Nanobody mutations against a Thoeris anti-defense 2-like domain-containing protein

The surface this nanobody covers on its target, a Thoeris anti-defense 2-like domain-containing protein, is made of strands and neighbouring loops, with aromatic and aliphatic side chains set among polar groups. Every structure and binding outcome here comes from computation, not experiment.

Target sequence: MSKETFDFSEALRRMKEGKKVRRKIFADGTYAYIDKNYLGSEALMYNSIGRAAPVLWLLPEPILATDWEEV

Starting nanobody: QVQLQESGGGLVQAGGSLRLSCAASGNIFGIEYMGWYRQAPGKERELVAGITSSGSTVYADSVKGRFTISRDNAKNTVYLQMNSLKPEDTAVYYCAVIANISRDRPRLLLYWGQGTQVTVSS

Co-folded model of the target and the binder:
Amino acid sequence: MSKETFDFSEALRRMKEGKKVRRKIFADGTYAYIDKNYLGSEALMYNSIGRAAPVLWLLPEPILATDWEEV
Amino acid sequence: QVQLQESGGGLVQAGGSLRLSCAASGNIFGIEYMGWYRQAPGKERELVAGITSSGSTVYADSVKGRFTISRDNAKNTVYLQMNSLKPEDTAVYYCAVIANISRDRPRLLLYWGQGTQVTVSS
Repeated sequence: MSKETFDFSEALRRMKEGKKVRRKIFADGTYAYIDKNYLGSEALMYNSIGRAAPVLWLLPEPILATDWEEV
Repeated sequence: QVQLQESGGGLVQAGGSLRLSCAASGNIFGIEYMGWYRQAPGKERELVAGITSSGSTVYADSVKGRFTISRDNAKNTVYLQMNSLKPEDTAVYYCAVIANISRDRPRLLLYWGQGTQVTVSS
């Protein structure tokens, strides 16, 4: 069975449900998720090997990407 | 392997300035993002400023107008110019970098520095 891929809108919906998402361009052990209480608000996090940062998503077009997948 | 080295921290009086540097070295085939984060005792690590490979920047509201992030792509180095420092800026400042670690197929990994202390006295 092929790994399901989806656009950023669906990725965001899944992250709001507590899921982790990634793309092929992410190194192994790397994913995005939402921290529901980062400094008192939700934050879109980029995690590599247990260390996360709230970052701008990588160029050129992460919001337009369609190769998101659930981890 | 990628290594990050922060420098430029220290003790400064309120109203003063510091310039932080973070140099990335190792097997780097591109740097998509460089940022500064800070953590005061008993608090969560927070974004201070970030800069992308295209030069787009983001700043925390608490530092806008006082701090400036920049990068030197030839040196794989990010800087944080911190002006009009306040005691509330006291924290350990960490450099974070998202780097492509593969020549053939992009593989983006987030790296963190060990941190540099900034202390702003009243």

Numbering is sequential along each chain, with no antibody scheme. Initially, the binder's CDR3 loop pairs the backbone of Leu108 with target Ile25 and Ala27, while its Ile98 and Leu110 rest against target Tyr46. Binder Tyr33, in CDR1, meets target Val55 and Leu58, and framework residues Tyr37 and Trp112 cover target Ala53. Each round mutates the best design so far and is compared with it.

Round 1. For binding to the target, is T52H+I98W an upgrade or a downgrade?

Result: A predicted downgrade. Beforehand, binder Thr52 in CDR2 has no lasting contact, and Ile98 lies against target Tyr46 and Val55. The variant enlarges both and cannot be placed reliably, so contacts cannot show which is responsible. The starting design stays.

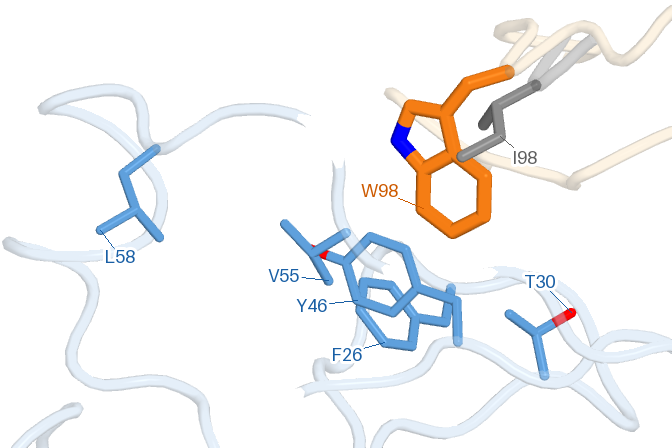
I98W near target Phe26, Tyr46 and Val55, with the old side chain gray, the new one orange and target residues blue. Dashes in these pictures mark polar contacts in a single prediction; a bond that most other predictions lack is treated as absent in the text.

Round 2. Would you expect L109S to stabilise or destabilise the complex?

Result: The complex is predicted to be stabilised. In CDR3, Leu109 leans on target Ala27 and Ser48, whereas serine hydrogen-bonds to Ser48 and Arg51. Binder Trp112 gains a bond to the backbone of target Ala52, although some framework contacts with target Tyr38 and Leu39 go. A small hydroxyl side chain probably suits this polar spot. L109S is carried forward.

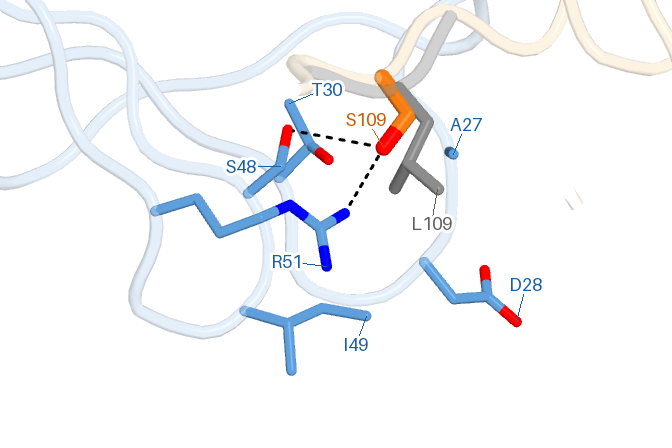
L109S beside target Ala27, Ser48 and Arg51.

Round 3. What is your verdict on S109T: a help, a hindrance, or neither?

Result: A large predicted hindrance. Binder Ser109 bonds to target Ser48 and Arg51. Threonine also has a hydroxyl, yet yields no dependable binding arrangement. Its extra methyl may be awkward in this design, though no contacts confirm that. Serine stays.

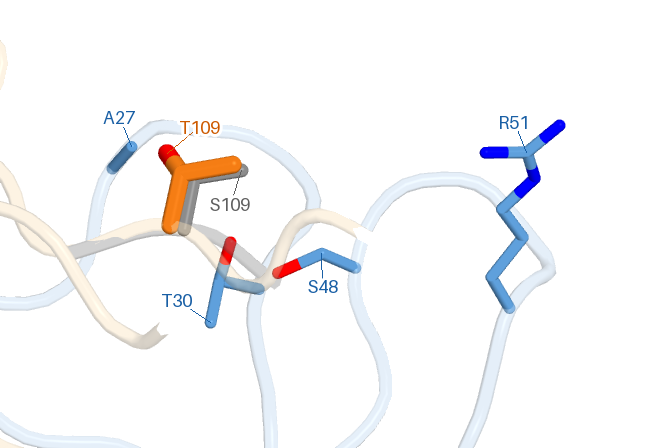
S109T near target Thr30, Ser48 and Arg51.

Round 4. Should Y33M+S109H+L110S worry or please someone hoping for binding?

Result: It should worry them, as binding is predicted to worsen greatly. Before mutation, binder Tyr33 touches target Val55, Ser109 bonds to target Ser48 and Arg51, and Leu110 covers target Tyr46, Ala52 and Ala53. The variant's position is uncertain, and no single mutation can be blamed. All are dropped.

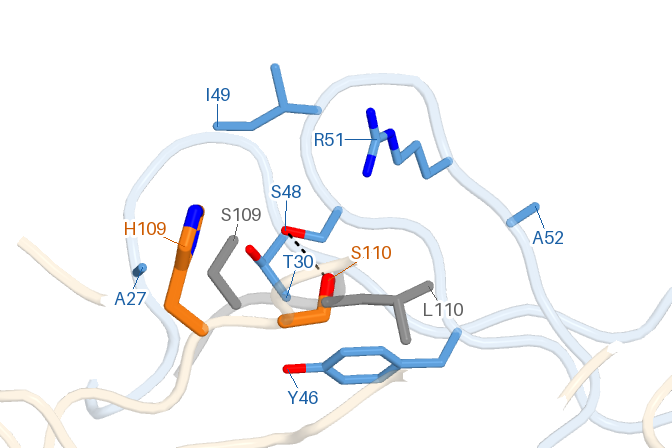
L110S and S109H with target Tyr46, Ser48, Arg51 and Ala52.

Round 5. Does V58I+I101T+S109G push affinity up or down?

Result: Down, by prediction. In CDR2, Ile58 adds target Trp57 to valine's contact with target Leu58. In CDR3, Thr101 loses a faint touch on target Ala27, and Gly109 only grazes target Ala27 and Thr30. Losing serine's hydrogen bonds may outweigh a new salt bridge from binder Arg107 to target Asp28. The set is discarded.

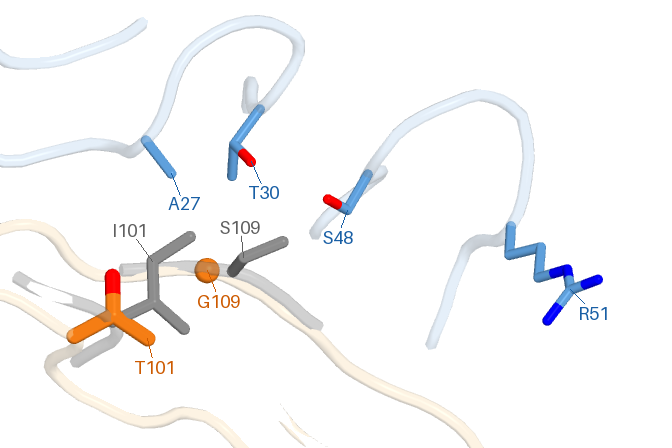
S109G and I101T near target Ala27, Thr30 and Ser48.

Round 6. Is L108W favourable, unfavourable or neutral for binding?

Result: About neutral in the prediction. Either residue rests on target Ile25 and pairs its backbone with Ile25 and Ala27, bonds that need no particular side chain. Contacts from binder Ser109, Leu110 and Tyr111 to target Arg51 disappear at little apparent net cost. Leu108 stays.

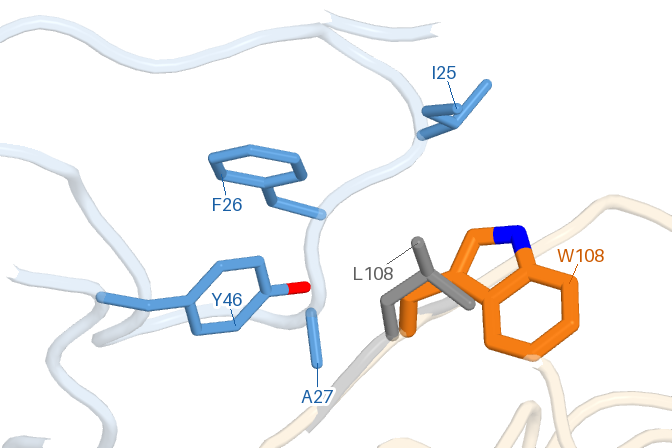
L108W beside target Ile25, Phe26 and Ala27.

Round 7. Is the T52H+I98W+R105Y variant an upgrade or a downgrade?

Result: A large predicted upgrade, and all are kept. Binder Trp98 trades target Val55 for Phe26 and Thr30 while retaining Tyr46, plausibly because its broad ring spans more surface. His52 adds target Trp57 to the Leu59 contact that threonine makes in this design. CDR3 position 105 makes no lasting contact either way. Binder Tyr33 shifts from target Val55 to Leu56 and Trp57, bonding to the Leu56 backbone, while Ser109 releases target Arg51.

T52H+I98W also appears in round 1, so its value seems to depend on Ser109, Tyr105 or both.

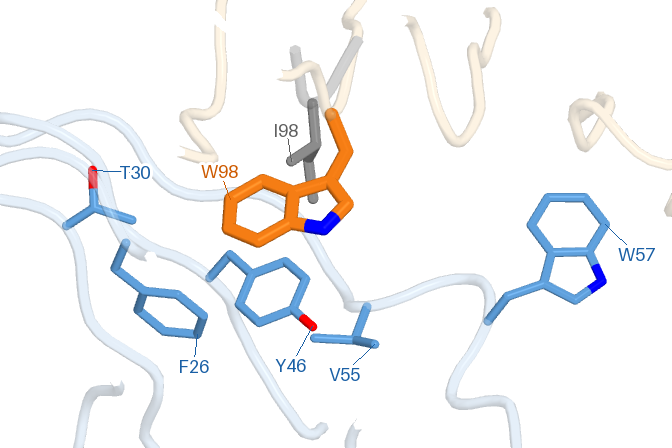
I98W among target Phe26, Thr30, Tyr46 and Val55.

Round 8. Would you expect S109N+L110V to make the complex more or less stable?

Result: The complex is predicted to be much less stable. Binder Ser109 and the Leu110 backbone bond to target Ser48, and the leucine covers target Ala52 and Ala53. A larger amide beside a shorter, branched valine may fit this strand poorly, but no trustworthy placement is available to check. Neither is kept.

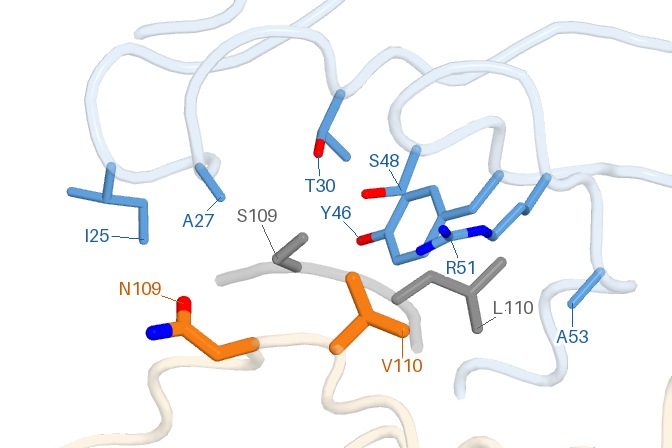
L110V and S109N with target Tyr46, Ser48 and Ala53.

Round 9. Is M34Y+L108W a help, a hindrance, or neither?

Result: A predicted help, and both are carried forward. In CDR1, Tyr34 only brushes target Leu56, as methionine does, and Trp108 preserves leucine's contacts with target Ile25 and Ala27. The contacts do not explain the gain. L108W alone is neutral in round 6, but that background differs, so M34Y cannot simply take the credit.

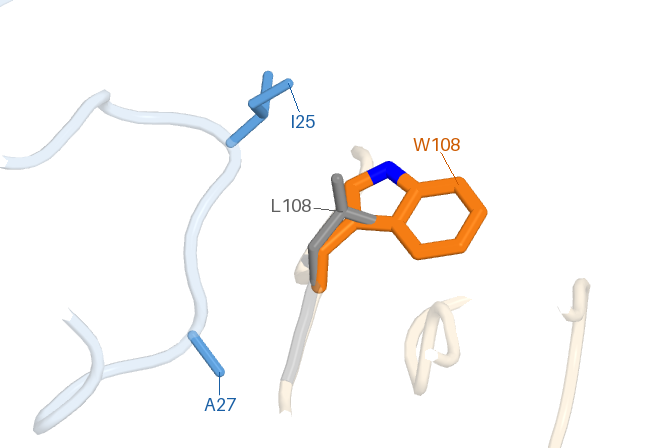
L108W next to target Ile25 and Ala27.

Round 10. Is G50E cause for hope or concern about binding?

Result: Concern, as binding is predicted to worsen sharply. In CDR2, Gly50 scarcely reaches target Leu56 and Trp57. Glutamate presses on both and hydrogen-bonds to Trp57, but binder Tyr33 loses its hold on target Leu56. A side chain here probably crowds out better interactions. Glycine stays.

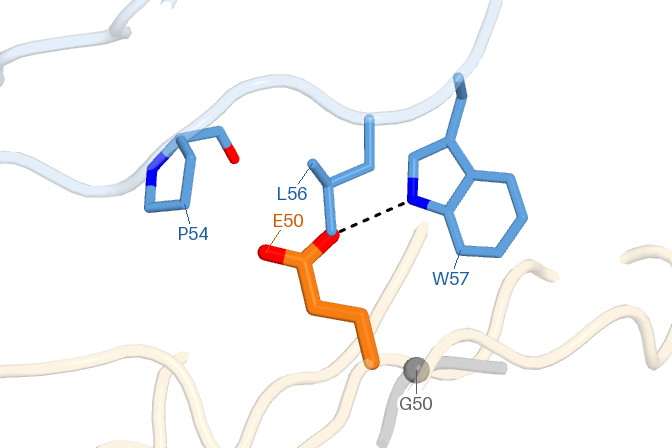
G50E near target Pro54, Leu56 and Trp57.

Round 11. Which way does Y33W move affinity?

Result: Predicted affinity goes down. Binder Trp33 still lies against target Leu56 and Trp57 and adds Tyr46, but lacks tyrosine's hydrogen bond to the Leu56 backbone. That bond appears to be worth more than extra ring surface. Tyr33 is retained.

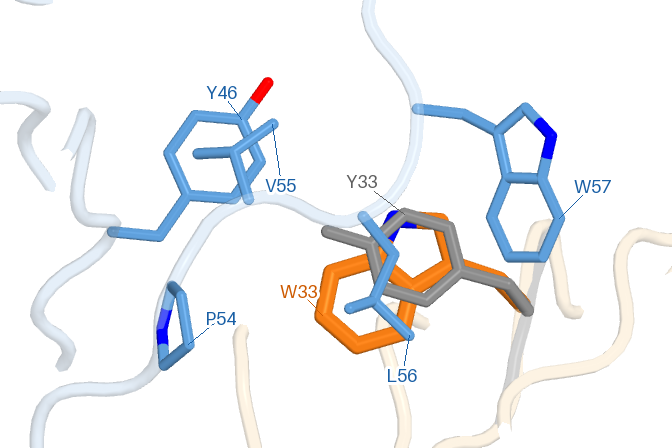
Y33W with target Tyr46, Leu56 and Trp57.

Round 12. Is W98M+R107I+S109T a favourable or unfavourable change?

Result: It is predicted to be very unfavourable. These CDR3 mutations replace the ring resting on target Phe26, Thr30 and Tyr46, the arginine bonded to the backbone of target Lys24, and the serine bonded to target Ser48. The variant has no reliable placement, and the effects cannot be separated. None is kept.

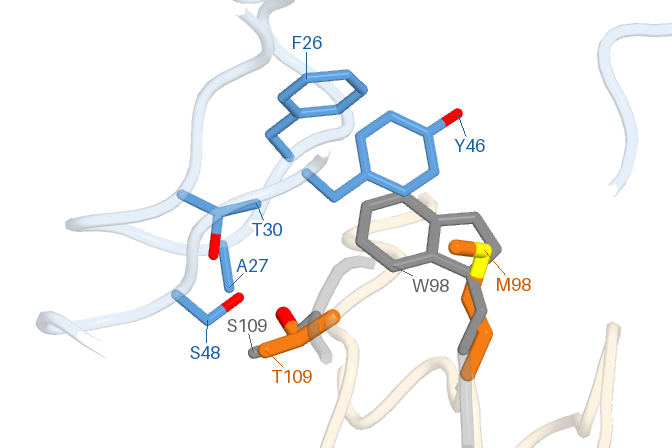
W98M and S109T, laid onto the earlier design's pose, near target Phe26, Thr30, Tyr46 and Ser48.

Round 13. Does S56F+V58I+P106F upgrade or downgrade binding?

Result: A large predicted downgrade. In CDR2, Phe56 firms up serine's faint contact with target Trp57, and Ile58 adds target Leu56. In CDR3, Phe106 meets target Ile25 as proline does. However, binder Tyr33 and Trp112 lose their bonds to the target backbone, suggesting that the added bulk shifts the fit. The set is dropped.

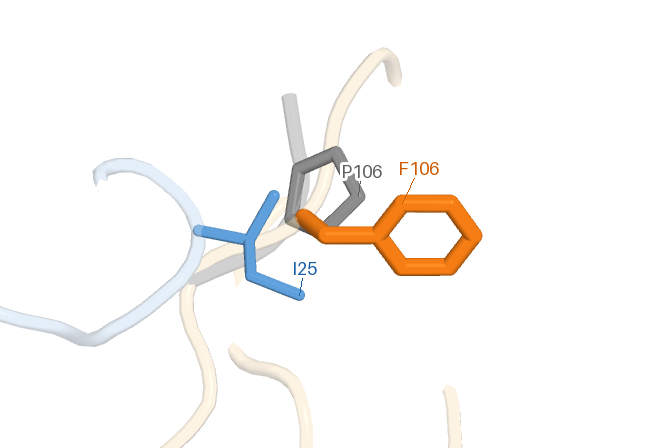
P106F beside target Ile25.

Round 14. Would you expect Y33H+G50Y to destabilise or stabilise the complex?

Result: The modelled complex is strongly destabilised. Binder Tyr50 settles against target Leu56 and Trp57, which glycine hardly reaches, but His33 keeps none of tyrosine's contacts there, and binder Val58 leaves target Trp57. Crowding at position 50 would fit round 10, though either mutation could contribute. Neither is kept.

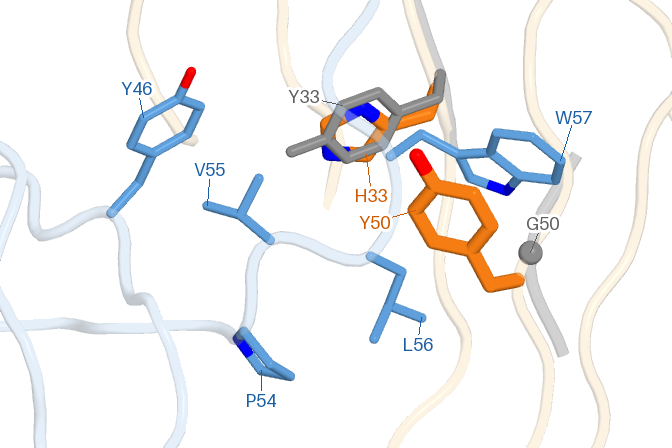
Y33H and G50Y near target Val55, Leu56 and Trp57.

Round 15. What is your verdict on I101Y+S109T: help, hindrance, or neither?

Result: A predicted hindrance. Binder Tyr101 meets target Ala27 more fully than isoleucine, and Thr109 keeps the bond to target Ser48 while adding Thr30 and Ala27 as partners. Yet binder Leu110 leaves target Ala52, and Trp112 loses its bond there. Threonine can be accommodated here, but perhaps at its neighbours' expense. Both are dropped.

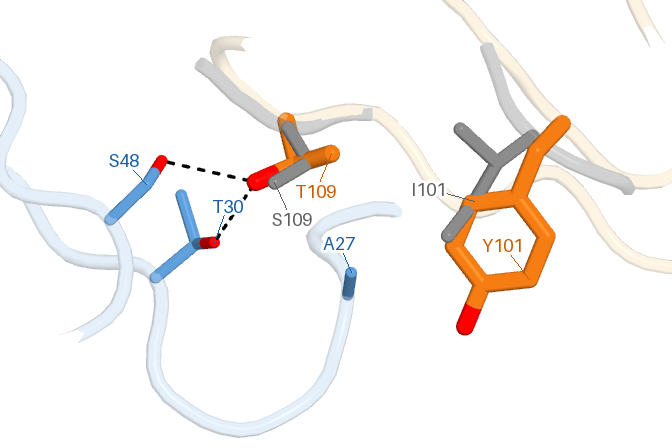
S109T and I101Y with target Ala27, Thr30 and Ser48.

Round 16. Should W98I be welcomed or feared for its effect on binding?

Result: Feared, since binding is predicted to become far weaker. Restoring the original isoleucine removes the ring spanning target Phe26, Thr30 and Tyr46, and the binder can no longer be placed with confidence. This isolates Trp98 as important in the present design, although earlier designs dock with isoleucine. Trp98 stays.

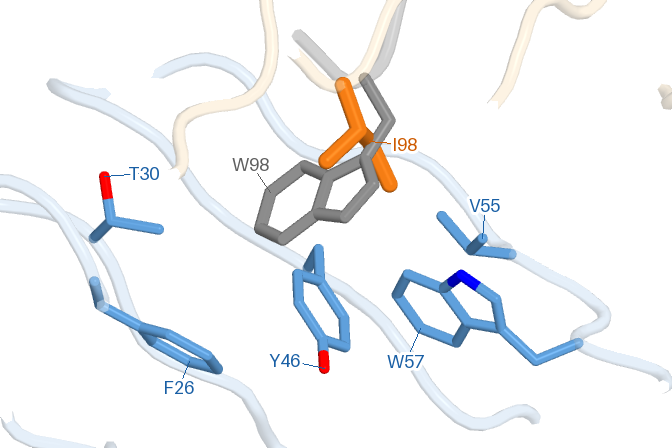
W98I among target Phe26, Thr30 and Tyr46.

Round 17. Does Y33F+Y34T+L110M raise or lower affinity?

Result: It lowers computed affinity considerably. Binder Phe33, lacking the hydroxyl, keeps target Trp57 but loses Leu56, which Thr34 also no longer brushes. Met110 retains the backbone bond to target Ser48 but gives up leucine's packing against Tyr46, Ala52 and Ala53. Losses in either patch could matter. All are discarded.

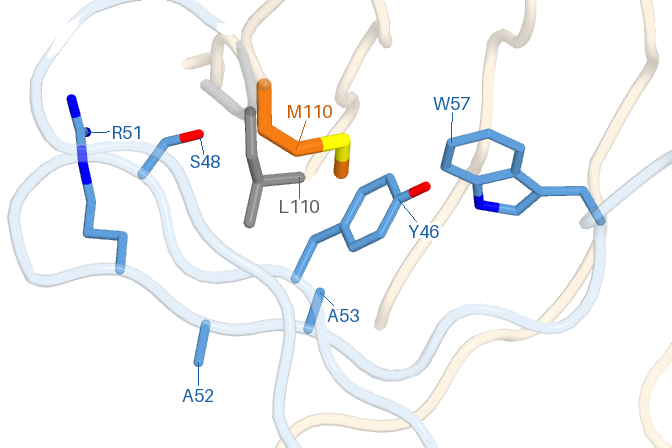
L110M near target Tyr46, Ser48, Ala52 and Ala53.

Round 18. Would you call Y33A+I51P favourable, unfavourable or neutral?

Result: Highly unfavourable, by prediction. Binder Ala33 loses tyrosine's contacts with target Leu56 and Trp57, and Pro51 in CDR2 loses isoleucine's slight touch on Trp57. Alanine is probably too short, and proline may also distort the binder's backbone. Neither is kept.

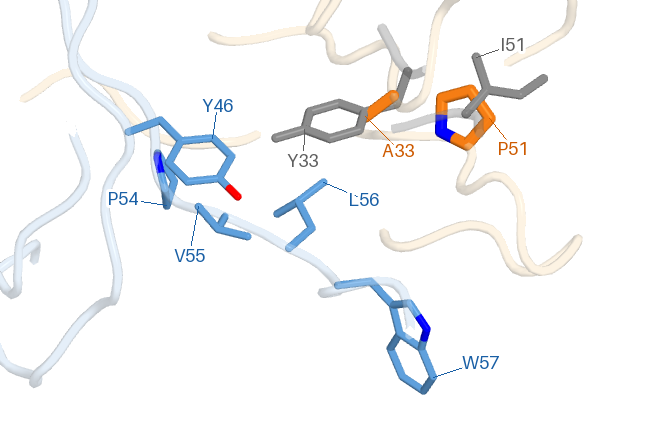
Y33A and I51P with target Pro54, Leu56 and Trp57.

The best design overall comes from round 9. It carries M34Y+T52H+I98W+R105Y+L108W+L109S, has a confidently modelled interface, and is predicted to bind far better than the start.

Final nanobody: QVQLQESGGGLVQAGGSLRLSCAASGNIFGIEYYGWYRQAPGKERELVAGIHSSGSTVYADSVKGRFTISRDNAKNTVYLQMNSLKPEDTAVYYCAVWANISRDYPRWSLYWGQGTQVTVSS

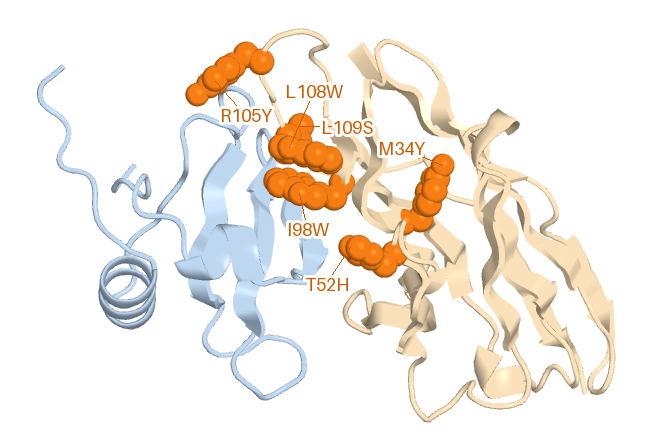
The whole final complex, with the target pale blue, the binder pale orange and side chains that differ from the start as orange spheres.

Against this target, the predictions favour tryptophan at binder position 98, covering target Phe26, Thr30 and Tyr46, and tyrosine at 33, offering a ring to target Leu56 and Trp57 and a hydrogen bond to the Leu56 backbone. At binder position 109 they favour a small serine bonded to target Ser48. Single mutations support each of these choices.

With less direct evidence, they favour binder Leu110 against target Tyr46, Ala52 and Ala53, and His52 against target Trp57 and Leu59. Binder position 108 pairs with the target backbone as either leucine or tryptophan, and framework Trp112 bonds to the backbone of target Ala52.

The predictions argue against filling the space at binder Gly50, or assuming that similar residues can replace Tyr33 or Ser109. They also disfavour added bulk that wins local contact while costing the hydrogen bonds from binder Tyr33 or Trp112 to the target backbone.